# Side-chain replacements in a minibinder against a Patescibacteria antitoxin

The target, an antitoxin from the Patescibacteria group: MSKKITIPVKYPVVRDPDVLGGLPVIKGTRIPASLVFDLIKDGYHFHTIQNEYPSLTKSKLSAFFALMSKSFNVTEKNLSI

The starting binder, a helical minibinder of 72 residues: MSKKEKKEFKKKLREDFRFALEMVKKYKGDVSVDKYMKKLDKLLKNIDDDILEQLRNMSSVERVRVLAKLVN

Co-folded model of the target and the binder:
Amino acid sequence: MSKKITIPVKYPVVRDPDVLGGLPVIKGTRIPASLVFDLIKDGYHFHTIQNEYPSLTKSKLSAFFALMSKSFNVTEKNLSI
Amino acid sequence: MSKKEKKEFKKKLREDFRFALEMVKKYKGDVSVDKYMKKLDKLLKNIDDDILEQLRNMSSVERVRVLAKLVN
């Protein structure tokens, strides 16, 4: 049996079985964390993202960026989006 | 996964990982993109097929976070 890989979710990303079958979402929303990643990858400005998804507050987007930075052991100075 | 599918999936993993590194670097991160990409290429060269299949069943954010952990 092969080694099982898991990665725990951390704020602002949560799993809730009652939300999208447990797909990782931004806390307090039904917005997949992967959607936020893909929108940024596709060049959407944060202002445009927030207009389309008002529940993605500046605080939550900043926390998402902080989570990604922490994954690479990057020293955060000030994460302002 | 076929040889072709593995090659294309590894390409996608590399693209998403690089983008995540560039995103972090742009927004106040002090990170060496080249150093991490060299580590990733070393990891992917001999990665277990079962690990690759597990990654395939994850979301893009989970994949990046797992790969970042595995290269460290």

The site has two parts. The target's helices present a largely hydrophobic face, including F37, I40, F64, F65, M68 and F72, with K41 at its edge, and binder helices 1 and 4 lie against it. The target's N-terminal segment, S2 to P8, runs along binder helices 3 and 4. All structures and binding effects here are computed, and none has been measured.

1. The binder carrying Q54N is predicted to bind about as well as the starting design. Binder Q54 hydrogen-bonds to the backbone of target K3 and I5, while the shorter asparagine keeps the I5 bond and still rests against K4. The K3 bond seems dispensable, though a new salt bridge from binder D48 to that lysine may compensate. The starting design remains the running best.

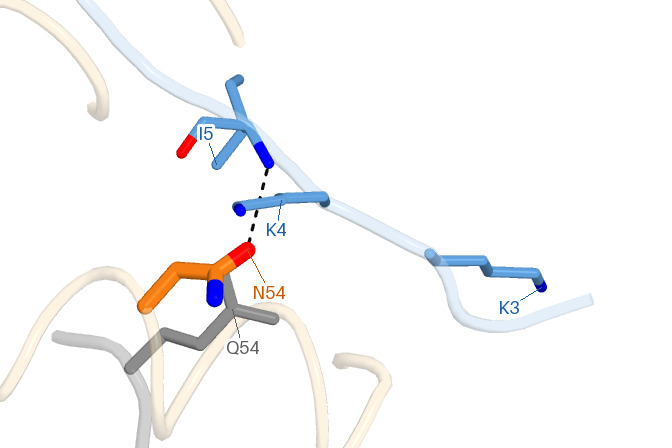
Q54N beside target K3, K4 and I5, with the old side chain gray, the new one orange and target residues blue. Here and below, any dashes link polar atoms that lie close in one sampled model; only those that persist from model to model count as bonds in the text.

2. Once V61A is introduced, the predicted interaction weakens. From helix 4, the valine reaches target A33, F37 and F64, whereas alanine reaches only F37. The missing methyl groups probably leave this hydrophobic patch underfilled, and valine stays.

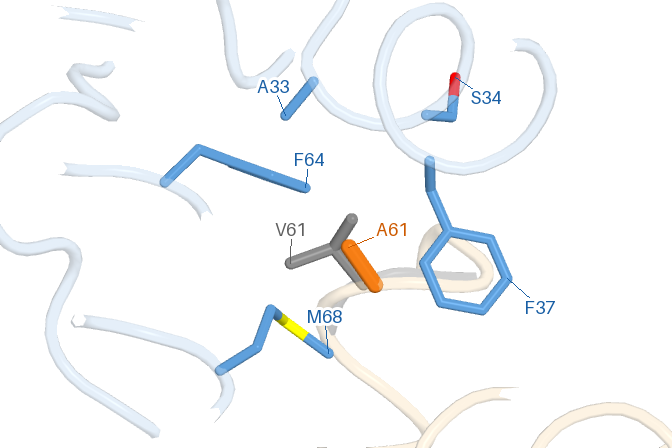
V61A with target A33, F37, F64 and M68.

3. V64E is predicted to weaken binding greatly. Binder V64, a turn further along helix 4, lies against target M68 and F72. The mutant cannot be placed reliably on the target, so its contacts are unknown, but the cost of burying a carboxylate among nonpolar side chains is a likely cause. The replacement is dropped.

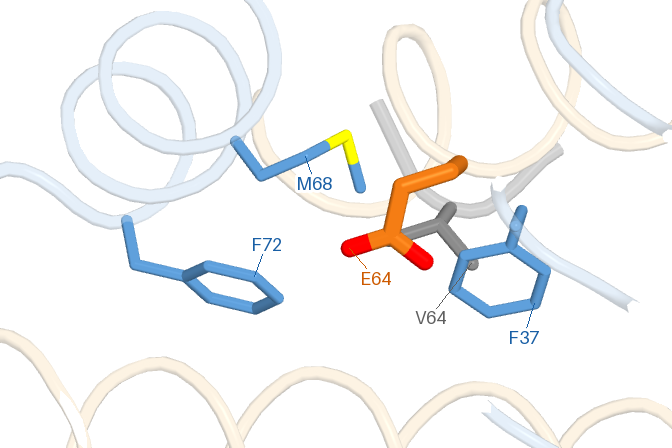
V64E laid onto the earlier design's pose, with target F37, M68 and F72.

4. Carrying V66F, the binder roughly matches the running best in predicted binding. The ring on helix 4 meets target I5 and I7, just as valine does, and contacts elsewhere shift a little. The extra bulk appears to fit here without adding anything, and it is not kept.

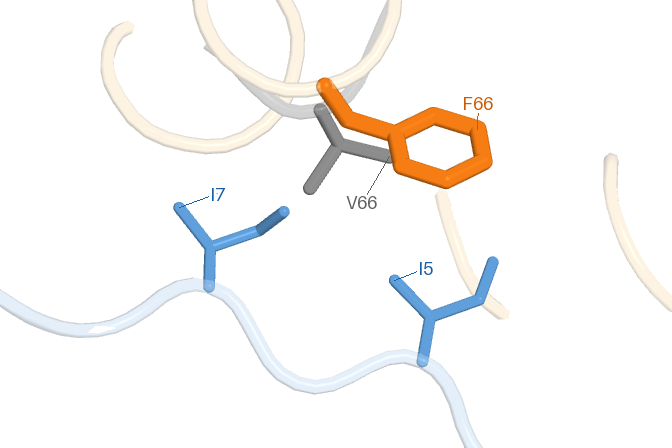
V66F beside target I5 and I7.

5. With S59D in place, the modelled interaction strengthens. In the loop before helix 4, serine only grazes target S34, while aspartate settles against it. Binder E62 loses touch with target I7, but binder R65 is no longer close to the like charge of target K10. Closer loop contact and less repulsion could both contribute, and this mutant becomes the running best.

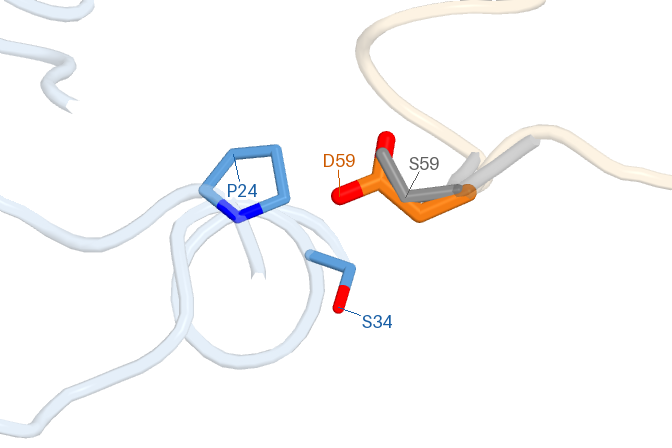
S59D with target P24 and S34.

6. E62Q is predicted to strengthen binding. This helix 4 position gives up a salt bridge with target R15 for a hydrogen bond to the backbone of target I7. Binder L55, M58 and D59 also gain contacts with target I5, T6 and P24, respectively. An amide can donate a hydrogen bond where a carboxylate cannot, which may seat the N-terminal segment better. The running best is now S59D+E62Q.

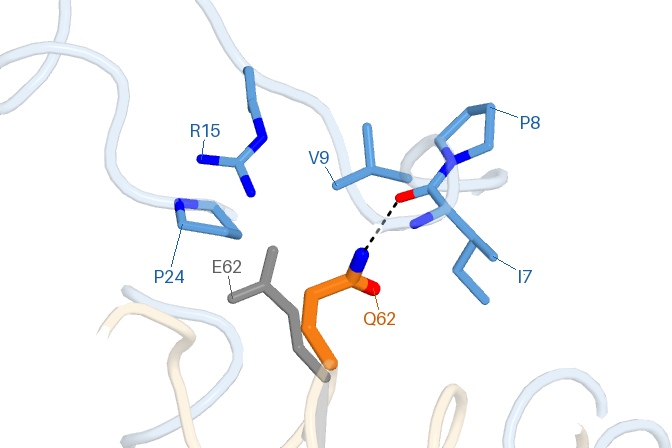
E62Q among target I7, V9, R15 and P24.

7. The K69E mutant falls short of the running best in predicted binding. The lysine, late in helix 4, only brushes target I7, and glutamate makes no lasting contact with the target. These contacts do not explain the loss, and lysine is retained.

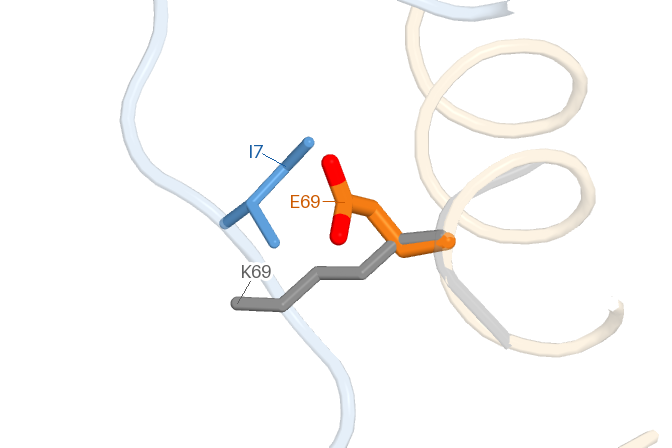
K69E near target I7.

8. When V66F is introduced into S59D+E62Q, the predicted interaction weakens sharply. The ring fails to keep valine's contacts with target I5 and I7, while binder D50 loses target S2 and binder I51 loses target I5. Since the same replacement is neutral in the starting design, the N-terminal segment may now sit in a way that leaves less room for bulk. Valine stays.

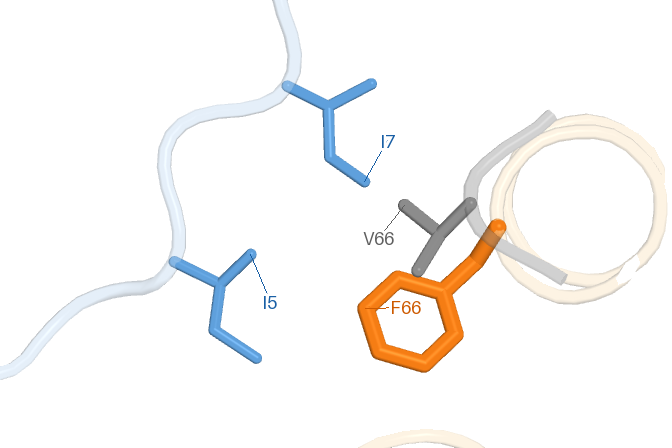
V66F with target I5 and I7.

9. Q62V is computed to weaken binding. Valine's side chain cannot hydrogen-bond to the backbone of target I7 and only skims the residues nearby, and binder M58, D59 and S60 lose contacts too. With both glutamate and valine faring worse, glutamine's advantage probably comes from its amide rather than simply from being uncharged. It is kept.

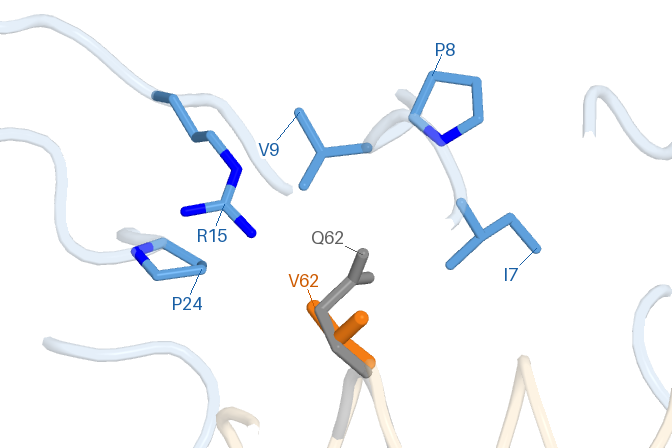
Q62V among target I7, V9, R15 and P24.

10. The binder carrying R65L is predicted to bind far less well than the running best. From helix 4, arginine lies along target I7 and L67 and hydrogen-bonds to the backbone of target P8, linking both parts of the site. Leucine touches P8 and L67 but cannot make that bond, and binder Q62 loses its bond to target I7 as well. Nonpolar contact seems a poor substitute for these bonds, and the mutant is set aside.

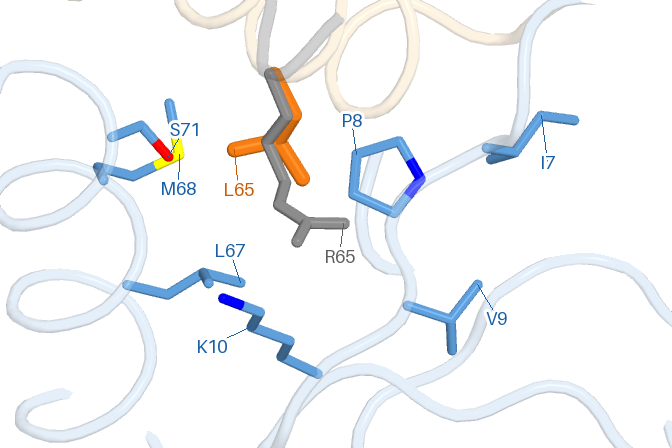
R65L with target I7, P8, L67 and S71.

11. After D50S, the modelled interaction is essentially unchanged. The aspartate on helix 3 touches and hydrogen-bonds to target S2, whereas serine hardly reaches target S2 or K3. A bond so near the chain's end, probably exposed and mobile, may be worth little. The running best keeps D50.

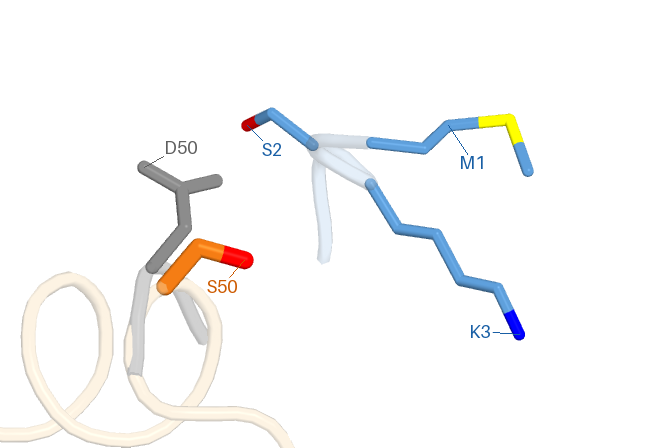
D50S beside target M1, S2 and K3.

12. I51F is predicted to weaken binding. Either side chain on helix 3 contacts target I5, but with phenylalanine, binder M58, D59 and S60 lose their respective contacts with target T6, S34 and F37. The larger ring may shift the binder enough to loosen the loop region. Isoleucine stays.

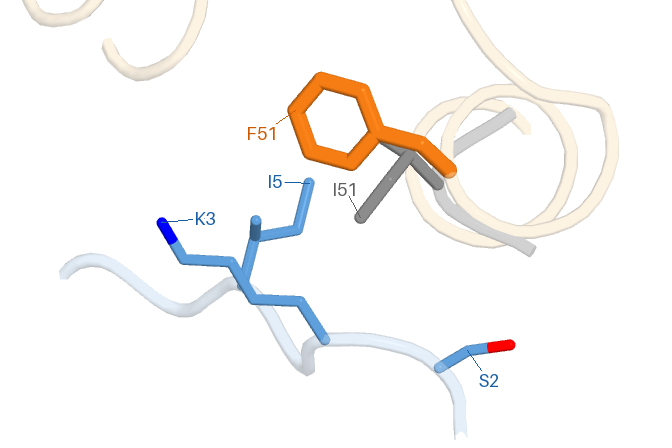
I51F with target S2, K3 and I5.

13. Carrying F19E, the binder outperforms the running best in predicted binding. The phenylalanine on helix 1 lies against target F37, I40 and K41, and glutamate keeps only K41. Binder V64 now reaches target F37, while binder D59 loses target S34. An acidic group may suit the neighbourhood of the lysine, although no salt bridge from E19 is seen, and V64 may make up for some lost packing. F19E is carried forward.

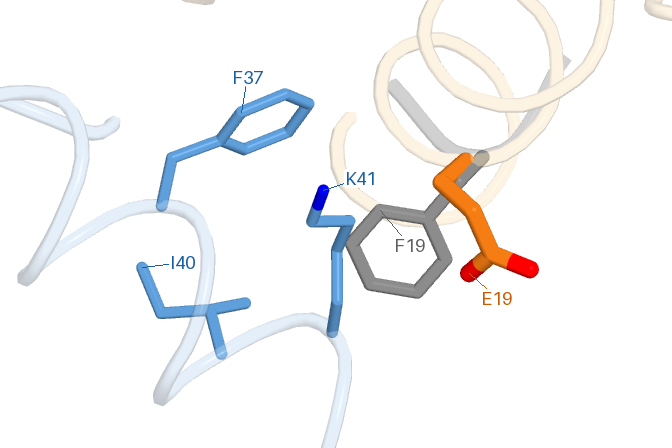
F19E beside target F37, I40 and K41.

14. Once Y36H is introduced, the predicted interaction stays about the same. The tyrosine on helix 2 rests against target F72 and hydrogen-bonds to its backbone, while histidine makes only glancing contact. Helices 1 and 4 also surround F72, which may be why the loss is tolerated. The replacement is not adopted.

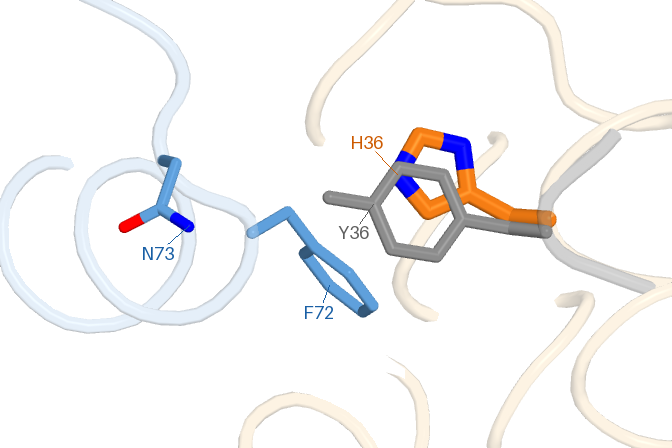
Y36H with target F72 and N73.

15. R65L, now in the design containing F19E, is predicted to weaken binding greatly. As before, leucine touches target P8 and L67, but arginine's bond to the P8 backbone disappears, along with the bond from binder Q62 to target I7. The repetition suggests that R65 helps hold the segment where Q62 can engage it. Arginine is retained.

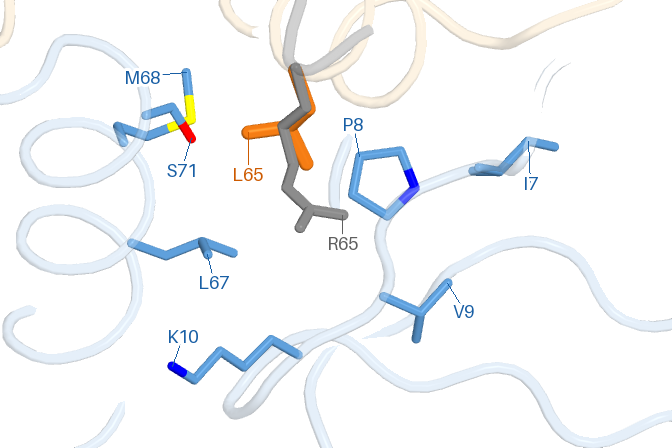
R65L among target I7, P8, V9 and L67.

16. The R65Q mutant underperforms the running best in predicted binding. Glutamine lacks the bond to target P8 and only brushes target I7, L67 and S71. Binder Q62 gains a hydrogen bond to target R15, but binder D50, L55 and M58 lose interactions along the N-terminal segment. The predicted penalty is smaller than with leucine, yet polarity without arginine's reach appears insufficient, and the replacement is dropped.

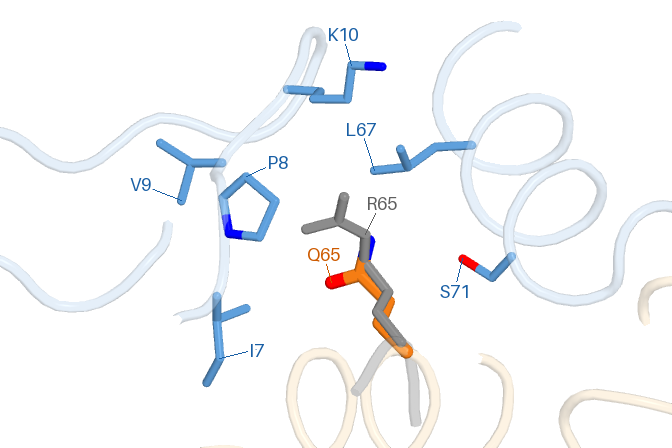
R65Q with target I7, P8, L67 and S71.

The best design overall is F19E+S59D+E62Q, predicted to bind far better than the start: MSKKEKKEFKKKLREDFREALEMVKKYKGDVSVDKYMKKLDKLLKNIDDDILEQLRNMDSVQRVRVLAKLVN

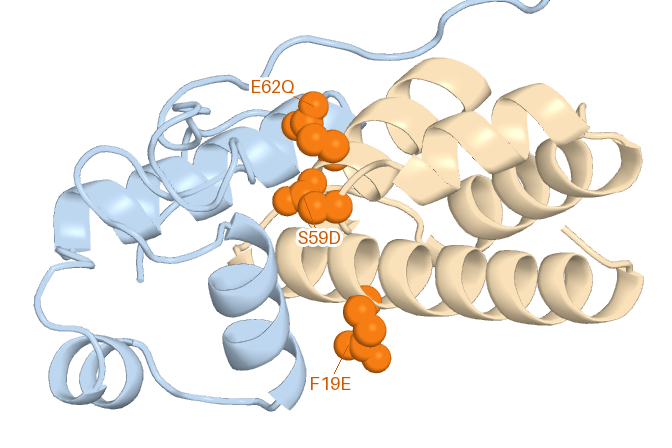
The whole final complex, with the target pale blue, the binder pale orange and side chains that differ from the start as orange spheres.

Against the target's helical face, the predictions favor a nonpolar core, with valine preferred to alanine at binder position 61 and to glutamate at 64. Binder F17, A20, L21, M23, V24 and A68 complete that surface, though none is tested here. At the edges they favor glutamate at binder position 19, beside target K41, and aspartate at 59, near target P24.

Along the target's N-terminal segment, the predictions favor side chains that hydrogen-bond to its backbone, namely binder Q62 and R65, with the aliphatic binder residues I51 and V66 against target I5. The hydrogen bonds from binder Y36 and D50 seem to matter less. The predictions argue against phenylalanine at binder position 51, or at 66 once S59D+E62Q is present, against glutamate at 69, and against trading the backbone bonds at 62 and 65 for nonpolar side chains.